# Designing an antibody against a methyltransferase domain

The surface this antibody covers centres on an alanine-rich stretch of helix and the loop that follows it, bordered by arginines and glutamates. It belongs to a methyltransferase type 11 domain-containing protein from Actinomycetes. All structures and binding effects described here are computed, and none has been measured.

Target sequence: MSVPERVAWAVDLLDPRPDERILEIGPGPGVAADLVCRRGARLLAVDRSAVATERTLRRNAAHVAAGLLEVRTAELADLDLPPGEVDGAFSVDVNVFWTRSPARELGVLRGALRPGGRLHVCFGPAGPQPPDRITTAVGGALRAAGFDDVTVRSEPAGLAISAVRP

Starting antibody variable domains: VH: EVQLVESGGGLVQPGGSLRLSCAASGFTFNDGAMHWVRQAPGKGLEWVASILLKVGLTYYADSVKGRFTISADTSKNTAYLQMNSLRAEDTAVYYCARGVSSRRGLSAYWGQGTLVTVSS VL: DIQMTQSPSSLSASVGDRVTITCRASQSIYYFLAWYQQKPGKAPKLLIYSATSLPSGVPSRFSGSRSGTDFTLTISSLQPEDFATYYCQQDDDVLWTFGQGTKVEIK

Backbone model:
């Protein structure tokens, strides 16, 4: 079972704790979901694609059975969660945040995150100068959605645009 | 409020069949898994079967494989346990169970159980 | 199959005592272990998940710990409502297995 370096890096950046609940957007094959649950945190994974959510479920059958992982097929913009339900949220390689306006999606994330909760929008490594269209678009969208402490982190393993829900 | 309500238990002769139901409410049914766990009189807990609801993946204890089938009707938020070729050693209280995550942690919900007695 | 060896099978204790119950896994299960409490005629109640985490509403006198494949449930000061049977359960595998149980009785 191989873990892509960018996925391991994103989960390290998130630093999920046993008393936390985490939201993952676009879990793909469920590699990050496994890592988060192995840190003792609980995870809700959301993807619009039934193929993706089924792959996540199959990879993580034990965590789903334990109730540590829940998997939902839904558009993020339509996700209905109690306010402040999660301590952190993240994505790896989810392009909606920069290829079109993510205003609705970020509104949902801001409502779902508790005050002081963290968001990491992660991608694979971008080299010494990360692409302006990604970092500017995501960073600008986060600020416009009312997130605090918007920062860009570019390291050999990955690129992240991070923020905190006020 | 989360509720799990089992039904369908009773007295049945060896070789007979029963279908247990577990009606669920108060959580997003499809997001996780449902389980059946049994307890013979005076004995410990024994896992019987699980279903991962979104994909319909099923898992069984060796003691029941080929005889029991777990299933679900997601439109009714109900899990089922079809028990065929029943044996005296299947006599037990049968519980359905579900883990539900929230901001406050993992909660485990169990029904009150339904008794199955396999006797001539 | 992952086997869970629970000990002791029973113990007698007085209100106020510190009680320790142990469970050993036959292989590494990391910290994917739960503890349940069961009173006669009642469904099991989750006390600990992920070896050390307390569900909402579980009294803080209950705690769980892990050392390798050895897991411990501790009741720091036994209360009258704590006389029950306790089970460990591994959930590292979708094929769940339970320990045999420990009955905690009034001395």
């Amino acid at each position: 079972m191989s873990v892509p370096e960018r996925v391991a890096w994103a989960v390290d950046l998130l630093d999920p704790r046993p008393d936390e609940r985490i939201l993952e957007i676009g879990p793909g094959p469920g590699v990050a979901a496994d890592l988060v649950c192995r840190r003792g945190a609980r995870l809700l994974a959301v993807d619009r694609s039934a193929v993706a959510t089924e792959r996540t479920l199959r990879r993580n059958a034990a965590h789903v059975a334990a109730g540590l992982l829940e998997v939902r097929t839904a558009e993020l913009a339509d996700l209905d969660l109690p306010p402040g339900e999660v301590d952190g949220a993240f994505s790896v390689d989810v392009n909606v945040f920069w290829t079109r306006s993510p205003a609705r999606e970020l509104g949902v994330l801001r409502g779902a995150l508790r005050p002081g909760g963290r968001l990491h929008v992660c991608f694979g490594p971008a080299g010494p100068q990360p692409p302006d269209r990604i970092t500017t678009a995501v960073g600008g969208a986060l600020r416009a959605a009312g997130f605090d402490d918007v920062t860009v982190r570019s390291e050999p393993a990955g690129l992240a645009i991070s923020a905190v829900r006020p | 409020e989360v509720q799990l309500v089992e039904s369908g238990g009773g007295l049945v002769q060896p070789g007979g069949s029963l279908r247990l139901s577990c009606a669920a409410s108060g959580f997003t049914f499809n997001d996780g898994a449902m389980h059946w766990v049994r307890q013979a009189p005076g004995k410990g807990l024994e896992w019987v079967a699980s279903i991962l609801l979104k994909v319909g993946l099923t898992y069984y204890a060796d003691s029941v494989k080929g005889r029991f089938t777990i299933s679900a009707d997601t439109s009714k938020n109900t899990a089922y346990l079809q028990m065929n070729s029943l044996r005296a050693e299947d006599t037990a209280v049968y519980y359905c169970a579900r883990g539900v995550s929230s901001r406050r942690g993992l909660s485990a919900y169990w029904g009150q159980g339904t008794l199955v007695t396999v006797s001539s | 199959d992952i086997q869970m060896t629970q000990s002791p099978s029973s113990l007698s204790a007085s209100v106020g005592d510190r009680v320790t119950i142990t469970c050993r896994a036959s292989q590494s299960i990391y910290y994917f272990l739960a503890w349940y409490q069961q009173k006669p005629g009642k469904a099991p109640k989750l006390l600990i998940y992920s070896a050390t985490s307390l569900p909402s509403g579980v009294p803080s006198r209950f705690s769980g710990s892990r050392s390798g494949t050895d897991f411990t449930l501790t009741i720091s000061s036994l209360q009258p409502e704590d006389f029950a049977t306790y089970y460990c359960q591994q959930d590292d595998d979708v094929l769940w297995t339970f320990g045999q149980g420990t009955k905690v009785e009034i001395k």

Residues are numbered sequentially along each chain, without an antibody numbering scheme. Heavy-chain and light-chain residues always belong to the binder.

At the centre of the starting model, heavy-chain A33, H35 and L106 and light-chain D91 cover target residues V64 to G67. Light-chain aromatics gather around target R38, the third heavy-chain loop reaches target R42 and E85, and heavy-chain D31 meets target E70 to R72. Each mutant is made from the running best, initially the starting design, and compared with it.

## Heavy-chain H35→L and Y59→H

Would you estimate that H35→L with Y59→H strengthens, weakens or preserves binding? It weakens binding greatly, by this estimate.

Heavy-chain H35 rests against target A65 and hydrogen-bonds to its backbone, while heavy-chain Y59 grazes target A61. The mutant cannot be placed reliably on the target. Leucine's side chain cannot form that hydrogen bond, which may matter, although the two mutations are not tested separately.

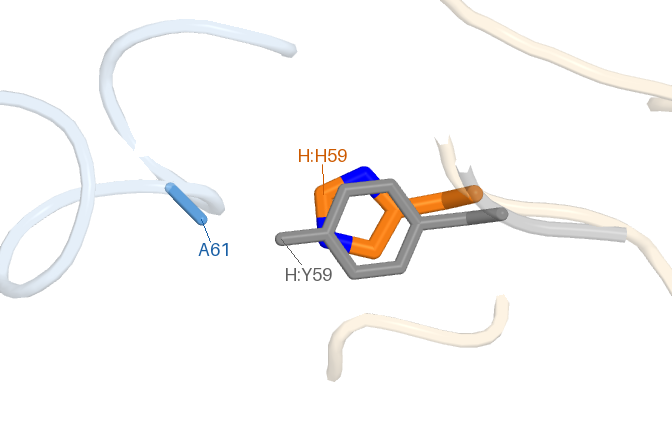
Heavy-chain Y59→H beside target A61, with the old side chain gray, the new one orange and the target blue. Here and below, any dashes link polar atoms that lie close in one sampled model; the text counts only contacts that most of the models share.

## Heavy-chain V100→I and S102→M

Does V100→I with S102→M hurt binding? Yes, predicted binding suffers badly.

In the third heavy-chain loop, V100 only brushes target E70, whereas I100 settles against target G67. However, M102 loses the backbone hydrogen bond that S102 makes to target R42. The antibody shifts, gaining packing on target A65 and a salt bridge to target R38, while heavy-chain D31 lets go of target E70 and V71. The new contacts apparently do not repay the disturbance.

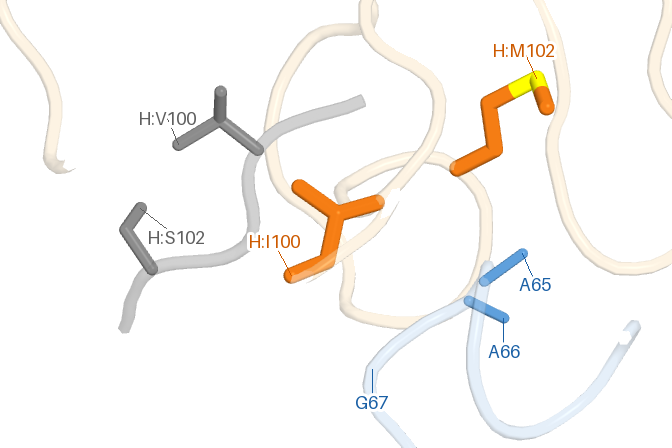
Heavy-chain V100→I and S102→M with target A65, A66 and G67.

## Heavy-chain V55→R and G105→K

Does V55→R with G105→K make the association less stable? Yes, the modelled association is much less stable.

Heavy-chain V55, in the second loop, lies against target E54 and L57, and heavy-chain G105, in the third, skims target R42. No dependable arrangement emerges for the mutant. Two long, positive side chains may be hard to fit against a surface already rich in arginine.

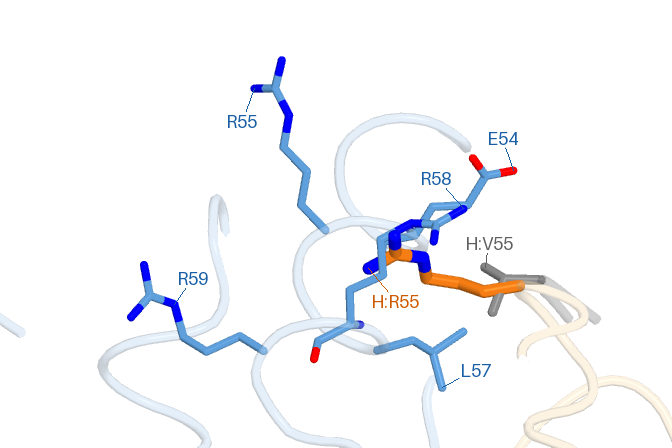
Heavy-chain V55→R with target E54, R55, L57, R58 and R59.

## Light-chain Y31→D and V94→F

How does the mutant with Y31→D and V94→F compare with the running best? It is predicted to fall far short.

Light-chain Y31, in the first loop, packs against target R38 and G40 and hydrogen-bonds to the backbone from R38 to G40. Light-chain V94, in the third, lightly touches target A61, A62 and A65. The new contacts are uncertain, but aspartate lacks tyrosine's ring and hydroxyl donor, and phenylalanine may crowd the helix.

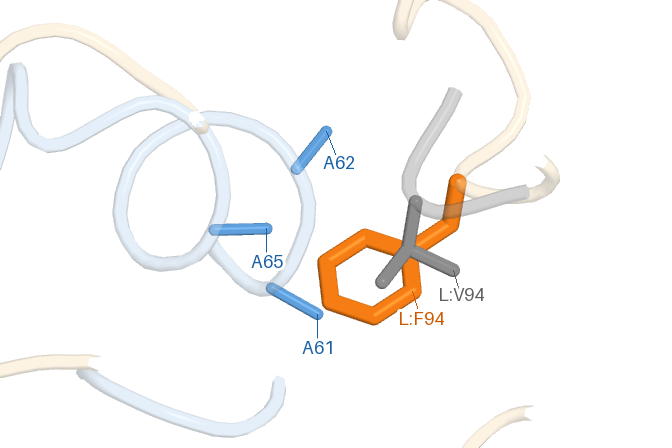
Light-chain V94→F with target A61, A62 and A65.

## Heavy-chain R103→H and light-chain S50→P

True or false: R103→H with S50→P strengthens binding? False; computed binding gets much weaker.

Heavy-chain R103 holds target E85 through packing and a backbone hydrogen bond, and light-chain S50 just reaches target L68. Neither replacement keeps a steady contact. The antibody moves, and heavy-chain S101 loses its backbone hydrogen bonds to target R21 and E70, suggesting that one or both mutations unsettle the third heavy-chain loop.

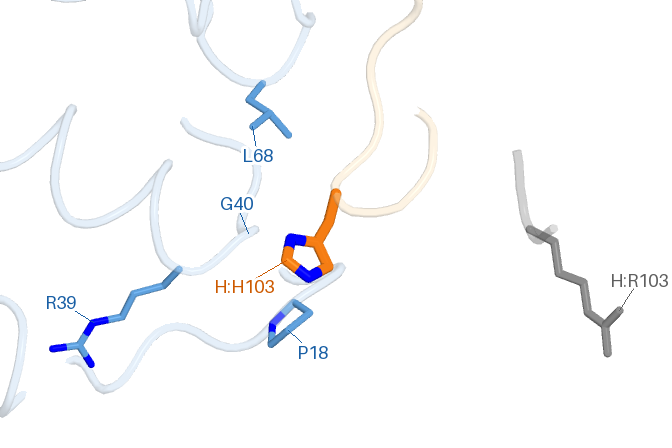
Heavy-chain R103→H with target P18, R39, G40 and L68.

## Heavy-chain G105→S and light-chain V94→F

Is your best estimate that G105→S with V94→F strengthens, weakens or preserves binding? The prediction is a severe weakening.

Both original residues make only glancing contact, heavy-chain G105 with target R42 and light-chain V94 with the central helix. The mutant has no trustworthy placement. Even serine could restrict a loop that relies on glycine's flexibility, and phenylalanine may again be too large.

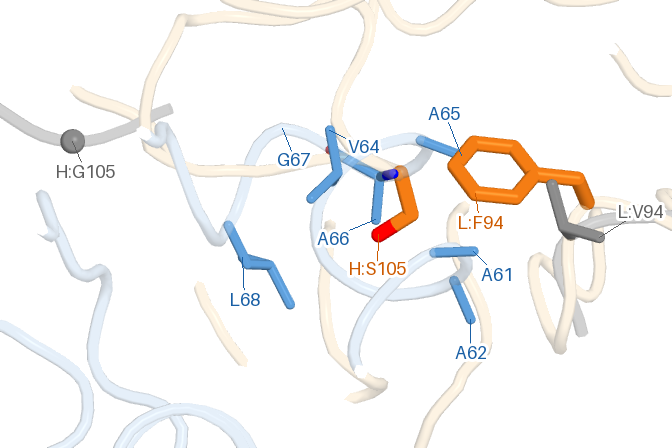
Light-chain V94→F and heavy-chain G105→S with target A61, A62 and V64 to L68.

## Heavy-chain R103→P and light-chain F32→A

Does R103→P with F32→A hurt binding? Yes, it is expected to hurt a great deal.

Heavy-chain R103 bonds to target E85 through its backbone, which proline would constrain and deprive of an amide hydrogen. Light-chain F32 spans target C37, R38, H63 and L68, far more than alanine could cover. Either change could contribute, but the mutant's position is too uncertain to tell.

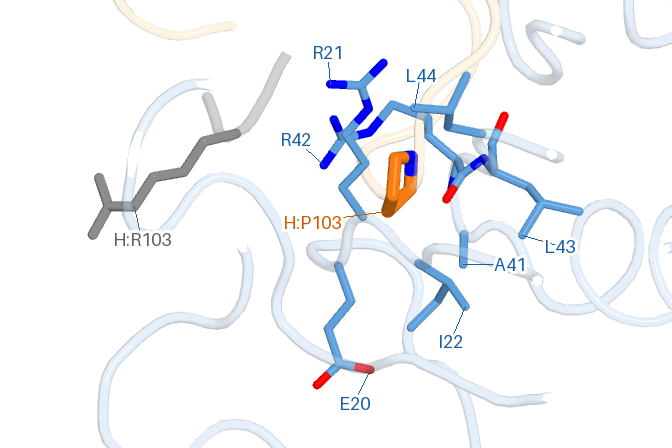
Heavy-chain R103→P with target E20 to I22 and A41 to L44.

## Heavy-chain L53→I and light-chain S53→A

Does L53→I with S53→A make the association less stable? No, it is predicted to become more stable.

Each position sits in its chain's second loop. Neither leucine nor isoleucine at heavy-chain 53 steadily touches the target. Light-chain S53 grazes target P18, and A53 makes no lasting contact here, so the contacts do not explain the gain. Both mutations are carried forward in the new running best.

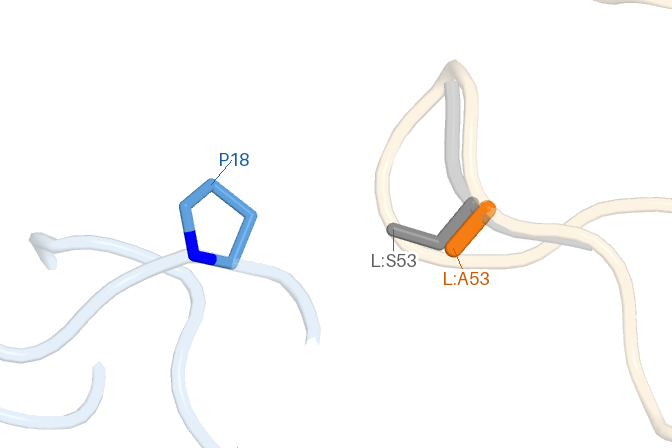
Light-chain S53→A with target P18.

## Heavy-chain N30→A and D31→K

How does N30→A with D31→K fare against the running best? It probably underperforms, by a wide computed margin.

In the first heavy-chain loop, N30 brushes target V71. D31 shares a backbone hydrogen bond with that valine and forms a salt bridge with target R72, despite lying near negative target E70. Lysine might suit E70 but repel R72. With no reliable model of the bound mutant, that remains an inference.

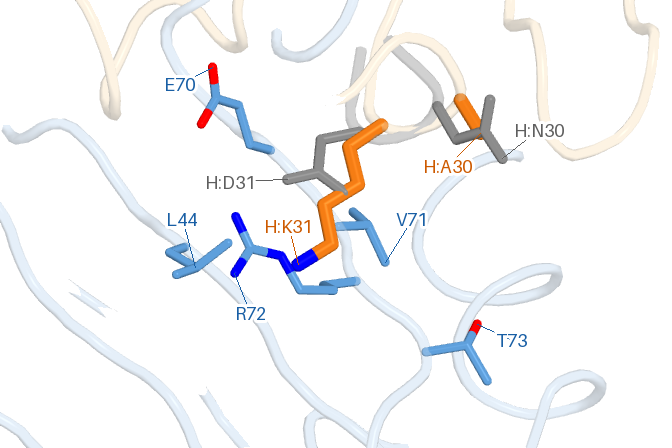
Heavy-chain N30→A and D31→K with target L44 and E70 to T73.

## Heavy-chain G32→F and H35→N

True or false: G32→F with H35→N strengthens binding? False; predicted binding drops sharply.

Heavy-chain G32 sits just within reach of target V64, where a phenyl ring may not fit. Asparagine can form hydrogen bonds, but may not reproduce the reach and packing of heavy-chain H35 at target A65. The mutant's own contacts cannot be assigned with confidence.

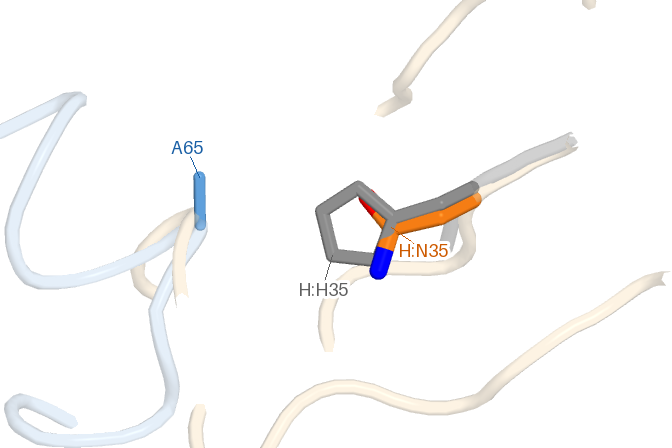
Heavy-chain H35→N with target A65.

## Heavy-chain K54→Y and L106→W

Would you expect K54→Y with L106→W to strengthen, weaken or preserve binding? It weakens binding greatly, by this estimate.

Heavy-chain K54 leans on target L57, and heavy-chain L106 lies over target G67. No convincing complex emerges with the replacements. Packing against glycine means approaching the target's backbone closely, which may leave little room for tryptophan, though the tyrosine could also be responsible.

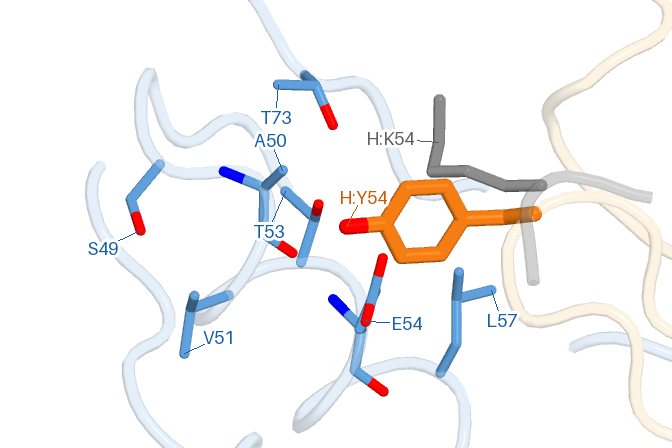
Heavy-chain K54→Y with target residues including T53, E54, L57 and T73.

## Heavy-chain G32→N and G105→T

Does G32→N with G105→T hurt binding? Yes, modelled binding is far poorer.

These heavy-chain glycines scarcely touch target V64 and R42, respectively, yet the mutant finds no well-defined position. They may be useful for the space they leave or the backbone turns they permit.

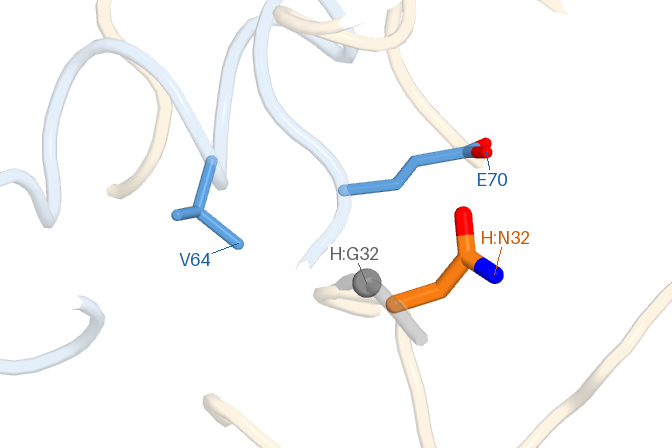
Heavy-chain G32→N with target V64 and E70.

## Heavy-chain G99→F and light-chain F32→V

Does G99→F with F32→V make the association less stable? No, the computed association becomes more stable.

Heavy-chain G99, in the third loop, only skims target G67 and E70, whereas F99 packs against target A66. Light-chain F32 covers target R38, H63 and L68 in the running best, and V32 keeps only R38. Adding bulk on one chain while trimming the other may improve the fit, but neither mutation can be credited alone.

Elsewhere, heavy-chain K54 gains a hydrogen bond to the backbone of target V71, heavy-chain Y59 meets target A61, and light-chain Y31 bonds backbone to backbone with target R38. Heavy-chain D31 gives up its hydrogen bond to target V71 and its packing and salt bridge with target R72. Both mutations join the running best.

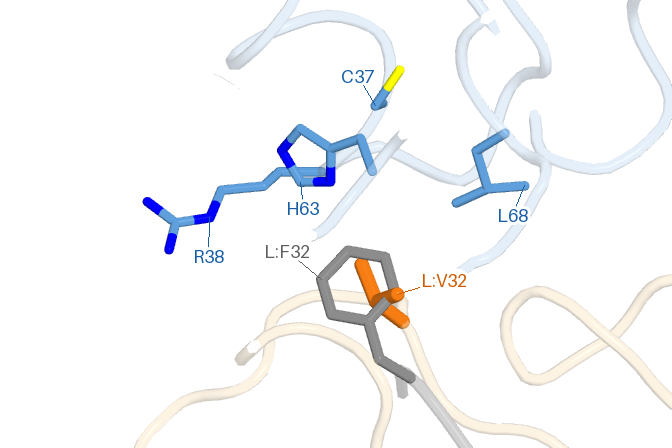
Light-chain F32→V with target C37, R38, H63 and L68.

## Heavy-chain D31→E and F99→E

How does D31→E with F99→E measure up to the running best? It is predicted to do far worse.

Heavy-chain D31 now sits near target E70 without its former salt bridge, and glutamate retains that like charge. At heavy-chain 99, a charged group replaces the ring covering target A66. Burying a carboxylate against alanine is plausibly costly, although the mutant's placement is too doubtful to confirm this.

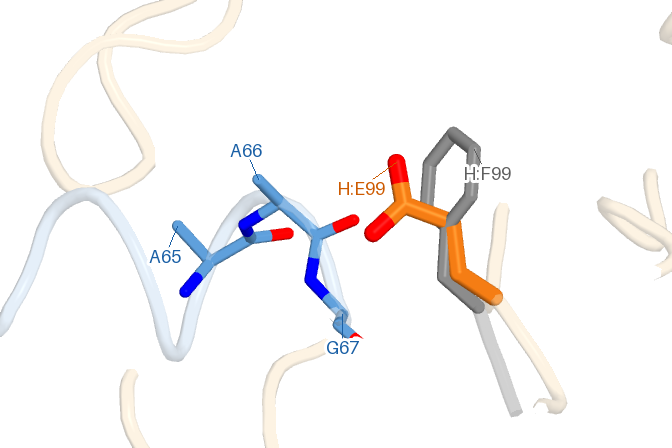
Heavy-chain F99→E with target A65, A66 and G67.

## The resulting design and what the target asks of it

The best design overall carries heavy-chain L53→I and G99→F with light-chain F32→V and S53→A. It is predicted to bind better than the starting design, and its interface is modelled with confidence.

Final sequences: VH: EVQLVESGGGLVQPGGSLRLSCAASGFTFNDGAMHWVRQAPGKGLEWVASILIKVGLTYYADSVKGRFTISADTSKNTAYLQMNSLRAEDTAVYYCARFVSSRRGLSAYWGQGTLVTVSS VL: DIQMTQSPSSLSASVGDRVTITCRASQSIYYVLAWYQQKPGKAPKLLIYSATALPSGVPSRFSGSRSGTDFTLTISSLQPEDFATYYCQQDDDVLWTFGQGTKVEIK

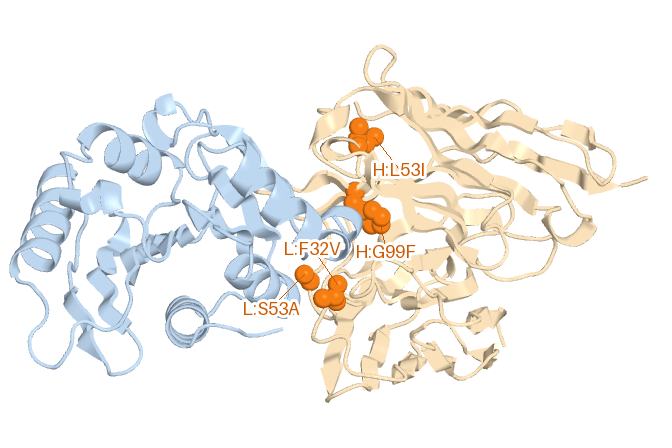
The final complex, with the target pale blue, the binder pale orange and side chains that differ from the start as orange spheres.

The predictions favor close, largely nonpolar packing over the target's central helix and loop. Heavy-chain L52 and Y59 cover target A61, heavy-chain F99 covers target A66, and heavy-chain L106 covers target G67. Heavy-chain H35 supplies both packing and a hydrogen bond at target A65.

Around that centre, they favor a third heavy-chain loop whose S102 and R103 keep backbone hydrogen bonds to target R42 and E85, and heavy-chain K54 and V55 against target L57. Target R38 is met by light-chain Y30, Y31 and V32, with a salt bridge from light-chain D92. The small light-chain S50 and A53 end up against target P18.

Every mutant changes two residues, so the warnings apply to combinations. The predictions disfavor those that replace heavy-chain H35 or R103, give heavy-chain G32 or G105 a side chain, or put phenylalanine at light-chain 94, each in more than one pairing. Both mutants that replace heavy-chain D31 also fare badly, even though its salt bridge appears dispensable. Added bulk is favored at heavy-chain 99, as a nonpolar ring accompanied by a smaller side chain at light-chain 32.